Biochemist: The target is a DUF4878 domain-containing protein from Verrucomicrobiales, or possibly one domain of it: MKYIQLLITLLLSGTSVLADKNEEISKHPATQVTFSYLKNAMGQDWEKAANLIEPLSLENLKTRYILKIKASSTFDEEIARVRKVDCANLREVEKLEPLDFYVRYHKGVQQRFKVDQEILDKILASLGVKLLSLAQDTVGGKEYCHILVRTRHSNGDKQISALDLVSLIKIDGTWKVTLNAQQPVVKKVESPPK

The starting binder is a nanobody: QVQLVESGGGLVQAGDSLRLSCAASGRTFSTLAIGWFRQALGKEREFVAVIIWSLGITYYTDSVKGRFTISRDNAKNTVYLQMNSLKPEDTAVYYCARNDGSFGSSLDSEEDYQYWGQGTQVTVSS

Computed backbone of the complex, before any changes:
């Protein structure tokens, strides 16, 4: 009875246990990759952000976007989607390397909003990242890490906050960001989704 | 067309429990997350809870932590919100919503959810 009561008290005891857990989570190698990824993406260094992403994830994103283009309701919608990645037609999109697709997509979004370097510098100077939870899992012999984060930054006079899930997969001893890790690879469209 | 149908709302007294259900149609492999949002009369819609569909990871707004539990039943393609120790300030229309994992999605931002139910009223009297 006393030992069980003491153990329960120690397990529920406060700040030092939580501080140790938070410090351990913040030092996890996947957390360091997560911070680098978020910093590069928020600073719109899309090449550096893409290099932190698992290659299969980049390939899956390109495939999903090509399927979205093929599912366009009108020709105008199709062309708008093609031009979003700085291409002239669907065939050009299909020929992009997945990393180049990723960079073109995000640069296309960036150009529409006319974000200059002064704004990016202020965003990065105000960037805060808070770790909310870290979970590890093994699926099909592959190691995954899932990190729930709160990001905050200033964009002009507005405070922007987002609740993000960053998932990572360990490849050859190195953690890489994996996008939509639990979603299957989108198959070639022969019967489009309803 | 993707449809989300909420059920389980009603009138209860403070301290009571309710369980909301969100039946989702469509393919689960294209779902990143299911979230619950609520809108009290005269207020903006606010985030309540989210579950990452394939991983079971959950997150709650501070005012409901420890009282509400979000869960899923894969066999029924359904998400639940168990609401315990209800308070008058929990009175709202509750919406479930589906985040399909589009680029740059935030899990607690309603603008990043593509599909919405029609809502179910929860009224908690003092």
């Amino acid at each position: 009875m006393k030992y069980i009561q003491l153990l329960i008290t120690l397990l529920l005891s406060g700040t030092s246990v939580l501080a140790d857990k938070n410090e351990e989570i913040s030092k996890h190698p996947a957390t360091q990759v997560t911070f680098s990824y978020l910093k590069n993406a928020m600073g719109q260094d899309w090449e550096k952000a893409a290099n932190l992403i698992e290659p299969l994830s980049l390939e899956n994103l390109k495939t999903r976007y090509i399927l979205k283009i093929k599912a366009s309701s009108t020709f105008d919608e199709e062309i708008a989607r093609v031009r979003k990645v700085d291409c002239a037609n669907l065939r050009e999109v299909e020929k992009l390397e997945p990393l180049d697709f990723y960079v073109r997509y995000h640069k296309g979004v960036q150009q529409r909003f006319k974000v200059d370097q002064e704004i990016l510098d202020k965003i990065l100077a105000s960037l805060g990242v808070k770790l909310l939870s870290l979970a590890q899992d093994t699926v099909g012999g592959k190691e995954y890490c899932h990190i729930l984060v709160r990001t905050r930054h200033s964009n002009g006079d507005k405070q922007i906050s987002a609740l993000d899930l960053v998932s990572l997969i360990k490849i050859d001893g190195t953690w890489k960001v994996t996008l939509n890790a639990q979603q299957p690879v989108v198959k070639k469209v022969e019967s489009p989704p309803k | 067309q993707v449809q989300l149908v909420e059920s389980g709302g009603g009138l209860v007294q403070a301290g009571d429990s309710l369980r909301l259900s969100c039946a989702a149609s469509g393919r689960t492999f294209s779902t990143l997350a299911i979230g619950w949002f609520r809108q009290a009369l005269g207020k903006e819609r606010e985030f309540v809870a989210v579950i990452i569909w394939s991983l079971g990871i959950t997150y709650y707004t501070d005012s409901v932590k420890g009282r509400f539990t979000i869960s899923r039943d894969n066999a029924k393609n359904t998400v639940y919100l168990q609401m315990n120790s209800l308070k008058p300030e929990d009175t709202a229309v509750y919406y479930c919503a589906r985040n399909d994992g589009s680029f740059g999605s935030s899990l607690d931002s309603e603008e990043d959810y593509q599909y919405w139910g029609q809502g179910t009223q929860v009224t908690v009297s003092s």

Where do they meet?

Structural biologist: The site spans target strands carrying His146, Leu148 and Ala162 through Ser167, helices carrying Leu61, Arg64 and Tyr105, and a loop around Leu179. Numbering is sequential along each chain, without an antibody scheme. All structures and outcomes here are computed rather than measured.

Biochemist: Give me a call on G101S, F103Y and L107A together in the binder: keep, cut, or indifferent?

Structural biologist: Cut; predicted binding worsens sharply, with no reliable pose. In CDR3, Phe103 originally rests against target Leu61 and Tyr105, Leu107 lies against target Leu163, and Gly101 has no steady partner. Alanine may leave too little hydrophobic surface, but these replacements can't be separated.

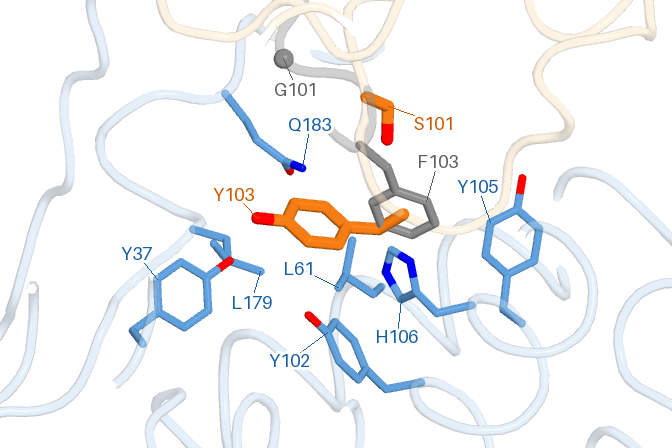
F103Y and G101S near target Leu61, Tyr105 and Leu179, with old side chains gray, new ones orange and target residues blue. The close-ups each come from a single predicted structure, whose polar contacts are dashed; a bond that most other predictions lack is treated as absent in the text.

Biochemist: Would D100Q, G101H and D108M be a step backward?

Structural biologist: Yes, a large one in the prediction, leaving no dependable pose. Of these CDR3 residues, only Asp108 has steady contacts, touching target Leu163 and forming a salt bridge with target Arg150. Methionine can't supply that charge, which may contribute.

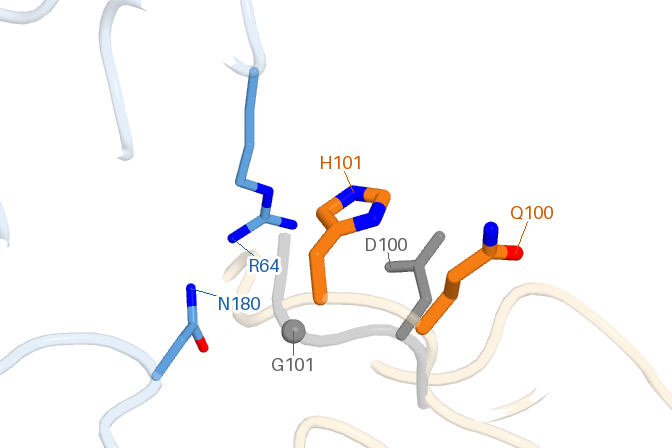
G101H and D100Q overlaid on the earlier pose, near target Arg64 and Asn180.

Biochemist: Does combining L55N, F103E and L107W improve binding?

Structural biologist: No, predicted binding is far worse, and the placement is uncertain. Leu55 in CDR2 normally meets target His146. Making it polar, charging position 103 beside target Leu61 and enlarging position 107 could each disturb a nonpolar contact.

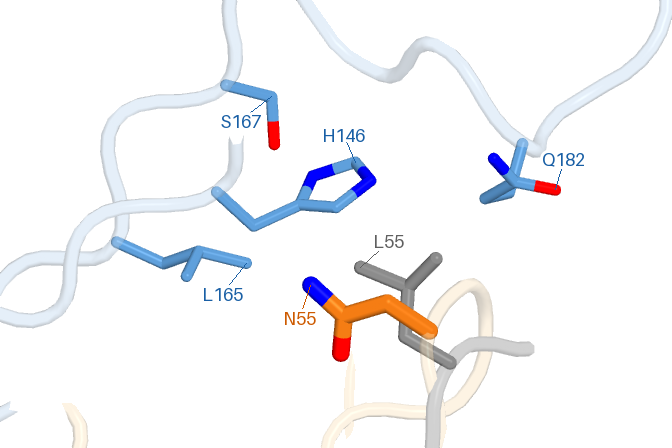
L55N overlaid on the earlier pose, near target His146 and Leu165.

Biochemist: How does binding shift, if at all, with N99F?

Structural biologist: It shifts upward in the prediction, making this the running best. Asn99 in CDR3 has no steady partner, whereas phenylalanine reaches target Leu165 and hydrogen-bonds through its backbone to target Gln182. Covering that leucine with a nonpolar ring plausibly helps. The pose moves too: binder Leu32, Ile52 and Ser54 gain contacts with target Leu165, Leu148 and His146, respectively, while the Arg150 salt bridge and binder Ser106's holds on target Ala162 and Leu163 disappear.

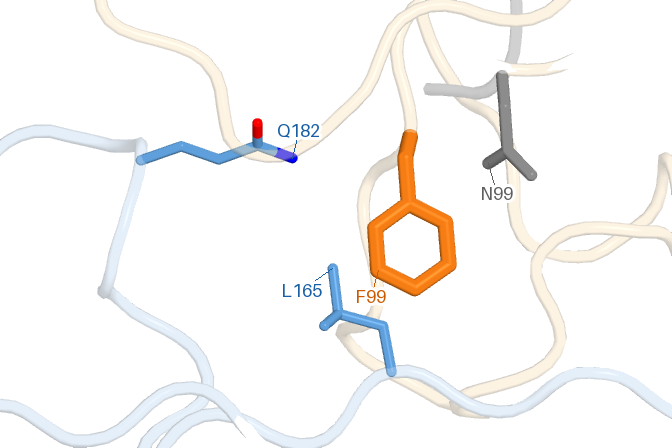
N99F beside target Leu165 and Gln182.

Biochemist: Rate D100N, S105G and L107Y as a modification.

Structural biologist: Very harmful, most likely; no convincing pose is predicted. In the running best, Asp100 forms a salt bridge with target Arg64, and Ser105 hydrogen-bonds to target Asp164. Binder Ser105 and Leu107 also pair backbone to backbone with target Leu165 and Leu163. Losing a charge and a hydroxyl, while adding flexibility and bulk, might unsettle that arrangement.

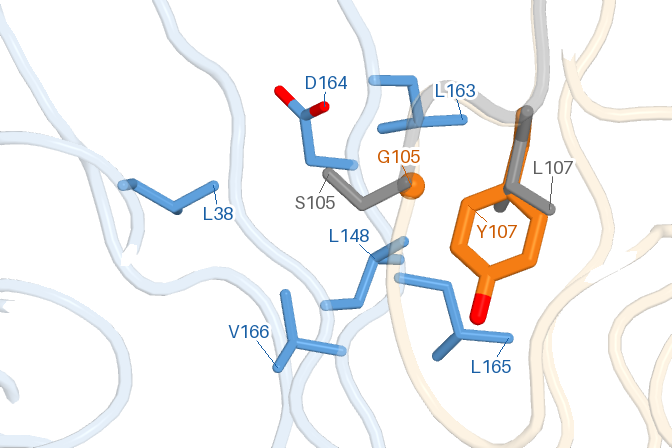
L107Y and S105G overlaid on the earlier pose, along target Leu163 through Val166.

Biochemist: Keep, cut, or indifferent on L32M, S54F and D108W?

Structural biologist: Cut; predicted binding falls steeply and the pose becomes unreliable. Leu32 in CDR1 and Ser54 in CDR2 both meet target His146, while Asp108 hydrogen-bonds to the backbone of target Leu163. Large rings replacing serine and aspartate could crowd these spots.

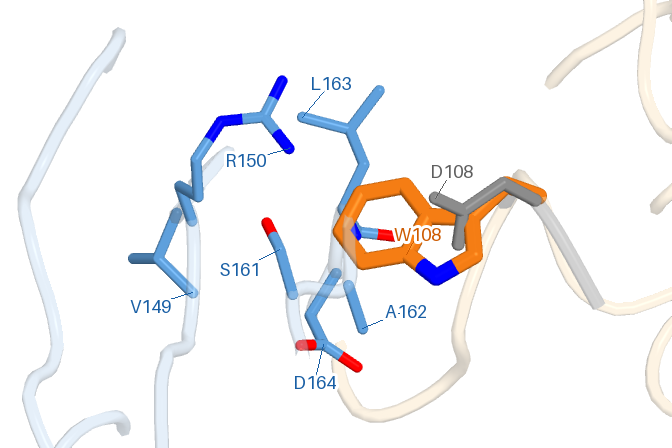
D108W overlaid on the earlier pose, near target Arg150, Ala162 and Leu163.

Biochemist: Would F99E, S102P and S105P be a step backward?

Structural biologist: Yes, modelled binding is much worse, without a trustworthy pose. Glutamate puts charge where Phe99 covers target Leu165. The prolines remove hydroxyls from serines that bond to target Arg64 and Asp164, and Pro105 lacks an amide hydrogen for backbone pairing. Any of these could matter.

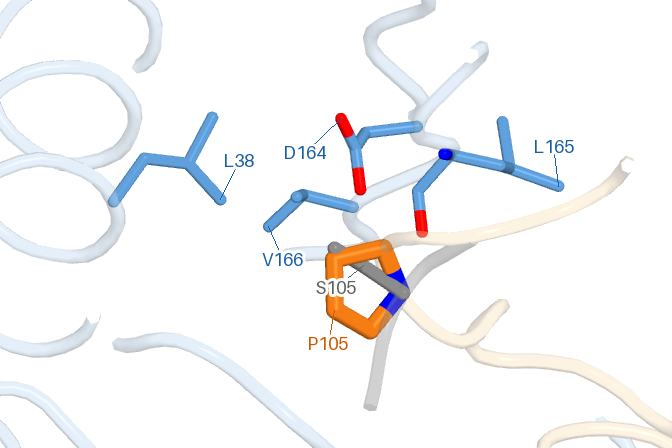
S105P overlaid on the earlier pose, near target Asp164 and Leu165.

Biochemist: Does A33G improve binding?

Structural biologist: No, it makes predicted binding far worse, and the binder finds no clear placement. Ala33 in CDR1 has no steady target partner, so contacts don't explain this. Glycine might loosen the nanobody's own structure.

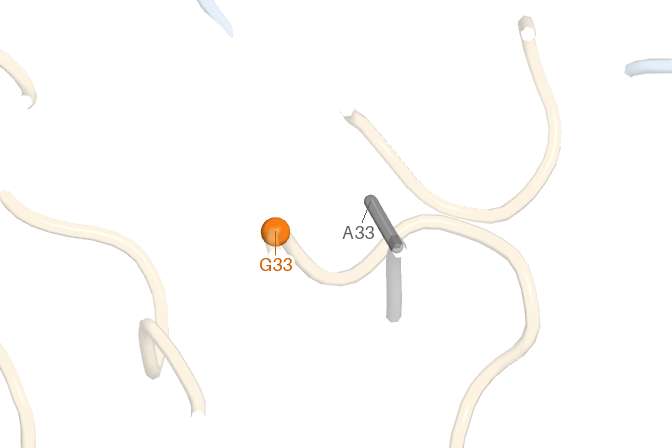
A33G, with no target residue close enough to draw.

Biochemist: How does binding shift with F103L and D108E?

Structural biologist: Upward, by prediction, and both enter the running best. Leu103 gives up phenylalanine's contacts with target Leu61 and Tyr105, and binder Ser102 loses its bond to target Arg64. Glu108 keeps the backbone bond to target Leu163 and restores the Arg150 salt bridge, perhaps through its longer reach. Neither replacement is isolated, but those helix contacts look dispensable.

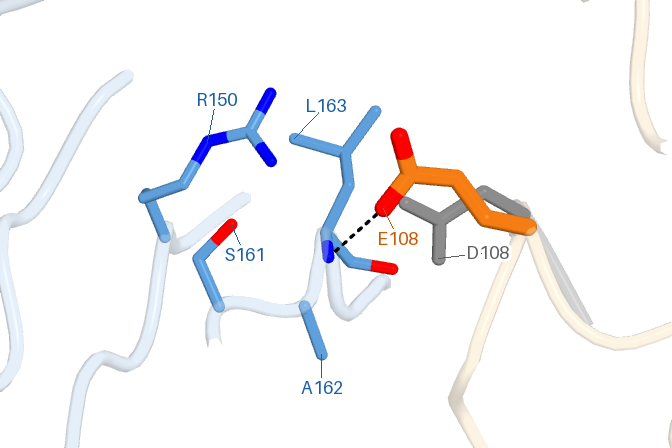
D108E beside target Arg150, Ala162 and Leu163.

Biochemist: Rate S30G, L32Q and E111F.

Structural biologist: Beneficial, most likely, by prediction; all carry forward. In CDR1, Gly30 loses serine's hydrogen bond to the backbone of target Gln183. Gln32 trades leucine's contacts with target Ala181 and Gln182 for glancing ones with Leu165, Ser167 and Asn180. Position 111 has no steady partner before or after. The pose shifts and binder Ser102 regains target Arg64, but the contacts don't clearly explain the gain.

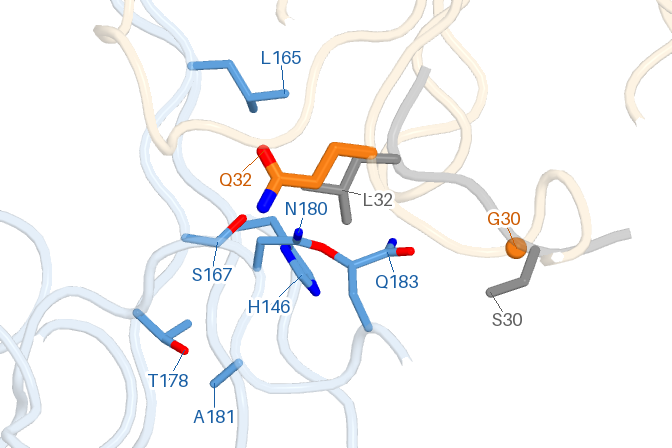
L32Q and S30G near target Leu165, Ser167 and Gln183.

Biochemist: What's your call on L55G and E108W?

Structural biologist: Cut; predicted binding drops heavily, with no credible pose. Leu55 now nestles among target Ser133, Ala135, His146 and Leu148, and glycine has no side chain to fill that space. Tryptophan also removes the charge facing target Arg150 and may be too bulky.

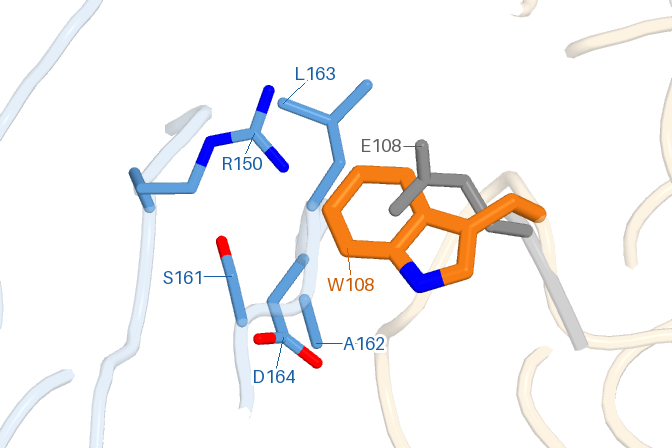
E108W overlaid on the earlier pose, near target Arg150 and Leu163.

Biochemist: Would I34M and S106T be a step backward?

Structural biologist: Yes, a large predicted setback, with the pose unresolved. Ile34 in CDR1 has no steady target contact, and Ser106 in CDR3 only grazes target Ala162 through Asp164. Contacts offer little explanation; methionine might disturb the nanobody's interior.

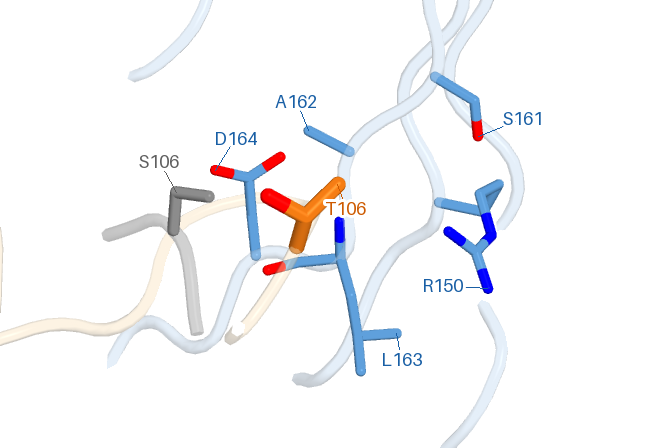
S106T overlaid on the earlier pose, near target Ala162 through Asp164.

Biochemist: Does combining I57L, G101P and S106T improve binding?

Structural biologist: Yes, in the prediction, and this becomes the running best. Leu57 in CDR2, like isoleucine, merely brushes target Ser133 and Leu148. Pro101 settles against target Leu179, which glycine only skims, and may stiffen CDR3. Thr106 turns a faint contact into a hydrogen bond with target Asp164. Binder Ser102 also reaches Leu179, and Leu55 adds target Leu134, while Glu108 gains target Ala162 but loses its salt bridge. Credit can't be divided, though threonine's tolerance here casts suspicion on I34M in the previous variant.

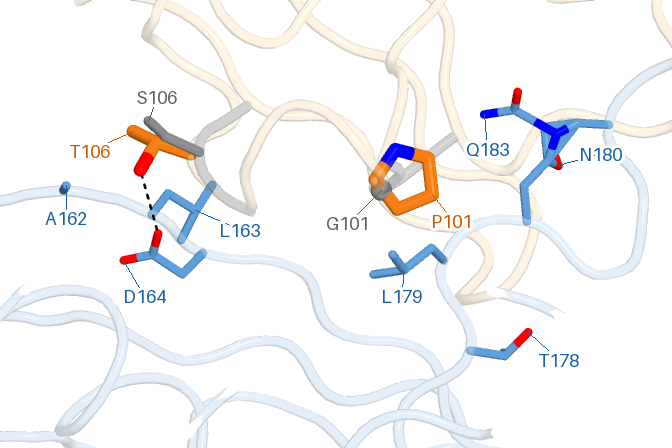
S106T and G101P near target Asp164 and Leu179.

Biochemist: How does binding shift with L55I, R98K and P101D?

Structural biologist: Downward, as modelled. Ile55 gains target Leu165 but loses Ser133 and Leu134. Asp101 still meets target Leu179 and adds a hydrogen bond to Asn180's backbone, while neither residue at 98 makes steady contact. Altered branching at 55, or a charge replacing proline beside a leucine, may outweigh the new bond.

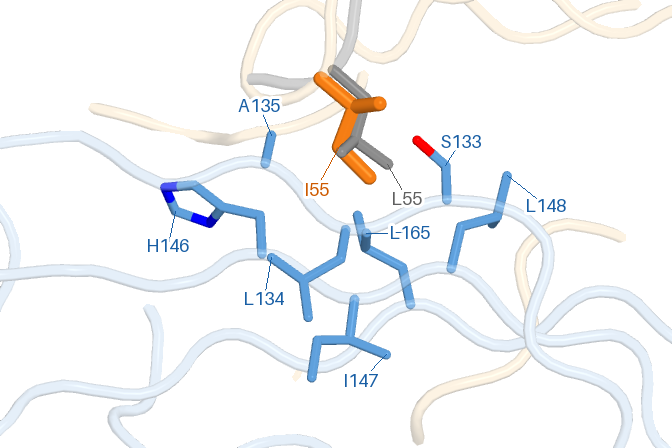
L55I among target Ser133, Leu134, His146, Leu148 and Leu165.

Biochemist: Rate E108V.

Structural biologist: Harmful, most likely; predicted binding falls. Valine retains target Ala162 but loses glutamate's contact and backbone hydrogen bond with target Leu163. A new bond from binder Gln32 to target Ser167 apparently doesn't compensate. This lone replacement suggests glutamate's reach and polarity matter even without the salt bridge.

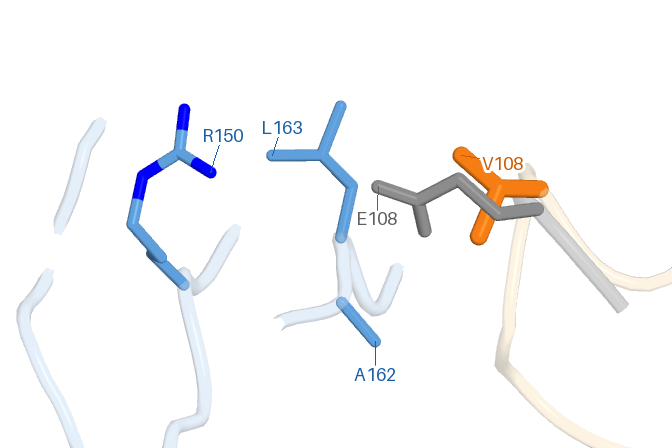
E108V near target Arg150, Ala162 and Leu163.

Biochemist: Keep, cut, or indifferent on I34M, P101G and L107H?

Structural biologist: Cut; predicted binding is far worse and no pose is secure. Glycine removes the ring against target Leu179, and histidine brings polarity where Leu107 meets target Leu163 and Leu165. The suspect I34M is present too, so the cause remains open.

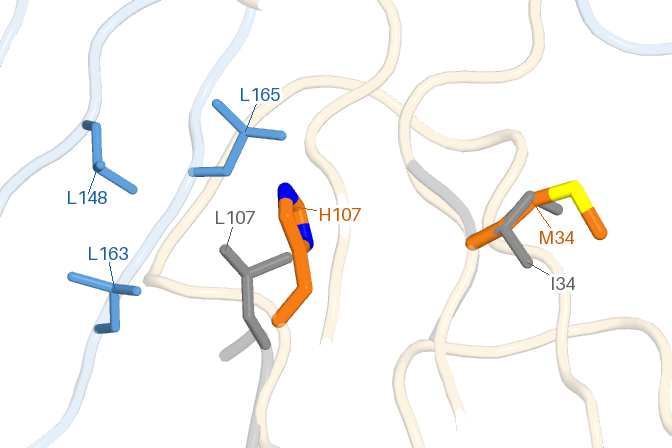
L107H and I34M overlaid on the earlier pose, with target Leu148, Leu163 and Leu165.

Biochemist: Would L57R and D100L be a step backward?

Structural biologist: Yes, predicted binding worsens. Arg57 only skims target Leu132 and Ser133, losing leucine's light touch on Leu148. Leu100 grazes target Gln182, where aspartate has no steady partner by now. The pose shifts and binder Ser102 leaves target Leu179, which may account for some of the decline.

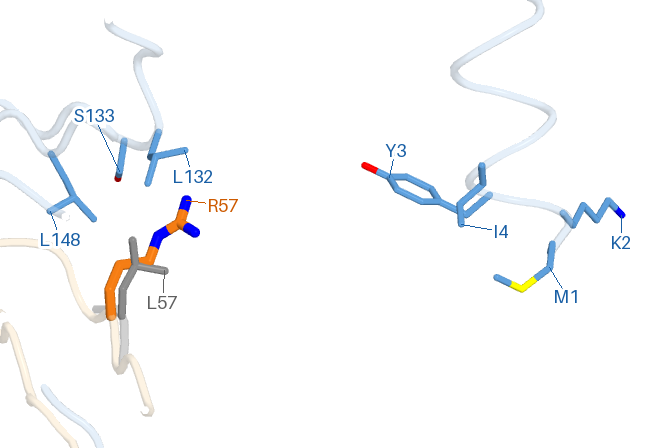
L57R near target Leu132, Ser133 and Leu148.

Biochemist: Does pairing I52L with P101L improve binding?

Structural biologist: No, predicted binding is much worse, without a settled pose. Ile52 in CDR2 fits against target Leu148 and Leu165, and Pro101 against target Leu179. Both replacements stay nonpolar, so shape or loop rigidity probably matters.

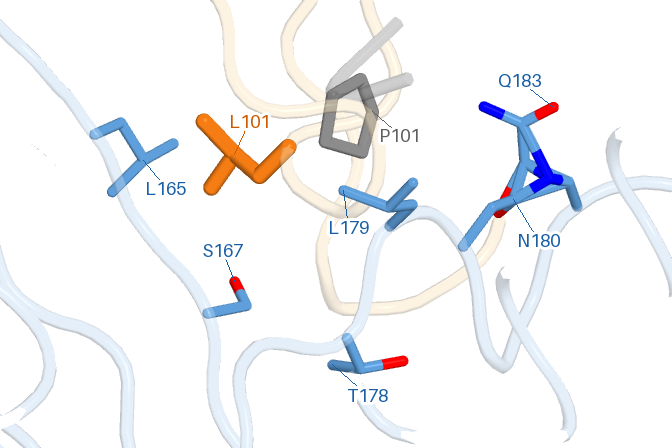
P101L overlaid on the earlier pose, near target Leu179 and Asn180.

Biochemist: Which design is best overall?

Structural biologist: The one carrying S30G, L32Q, I57L, N99F, G101P, F103L, S106T, D108E and E111F. Its modelled interface is confident, and its predicted binding is far better than the starting design's: QVQLVESGGGLVQAGDSLRLSCAASGRTFGTQAIGWFRQALGKEREFVAVIIWSLGLTYYTDSVKGRFTISRDNAKNTVYLQMNSLKPEDTAVYYCARFDPSLGSTLESEFDYQYWGQGTQVTVSS

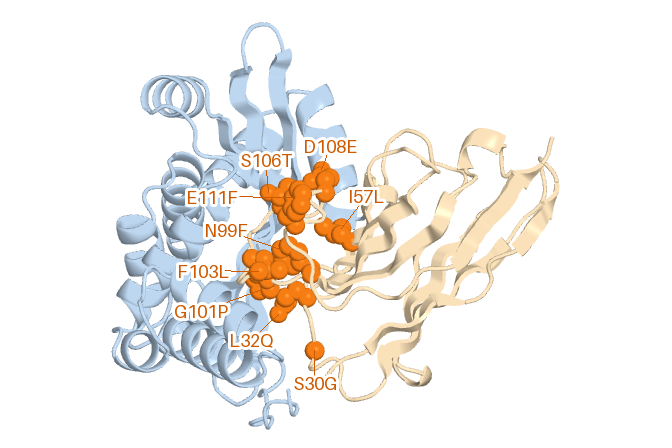
The final complex, with target pale blue, binder pale orange and side chains that differ from the start as orange spheres.

Biochemist: What does this target want from a binder?

Structural biologist: The predictions favor well-fitted nonpolar side chains over its strand leucines. Binder Ile52, Tyr59, Phe99 and Leu107 together cover target Leu148, Leu163 and Leu165, with Leu55 beside target His146. At the loop, Pro101 and Ser102 meet target Leu179.

They also favor backbone pairing from binder positions 105 and 107 to target Leu165 and Leu163, small hydroxyl side chains at 105 and 106 for target Asp164, and glutamate at 108 to reach Leu163's backbone. The Arg150 salt bridge and Phe103's helix contacts appear optional.

The clearest things to avoid are glycine at 33 and valine at 108, each tested alone. Methionine at 34, tryptophan at 108 and replacements of Leu55, Leu107 or Pro101 also accompany poorer predictions, though always alongside other changes.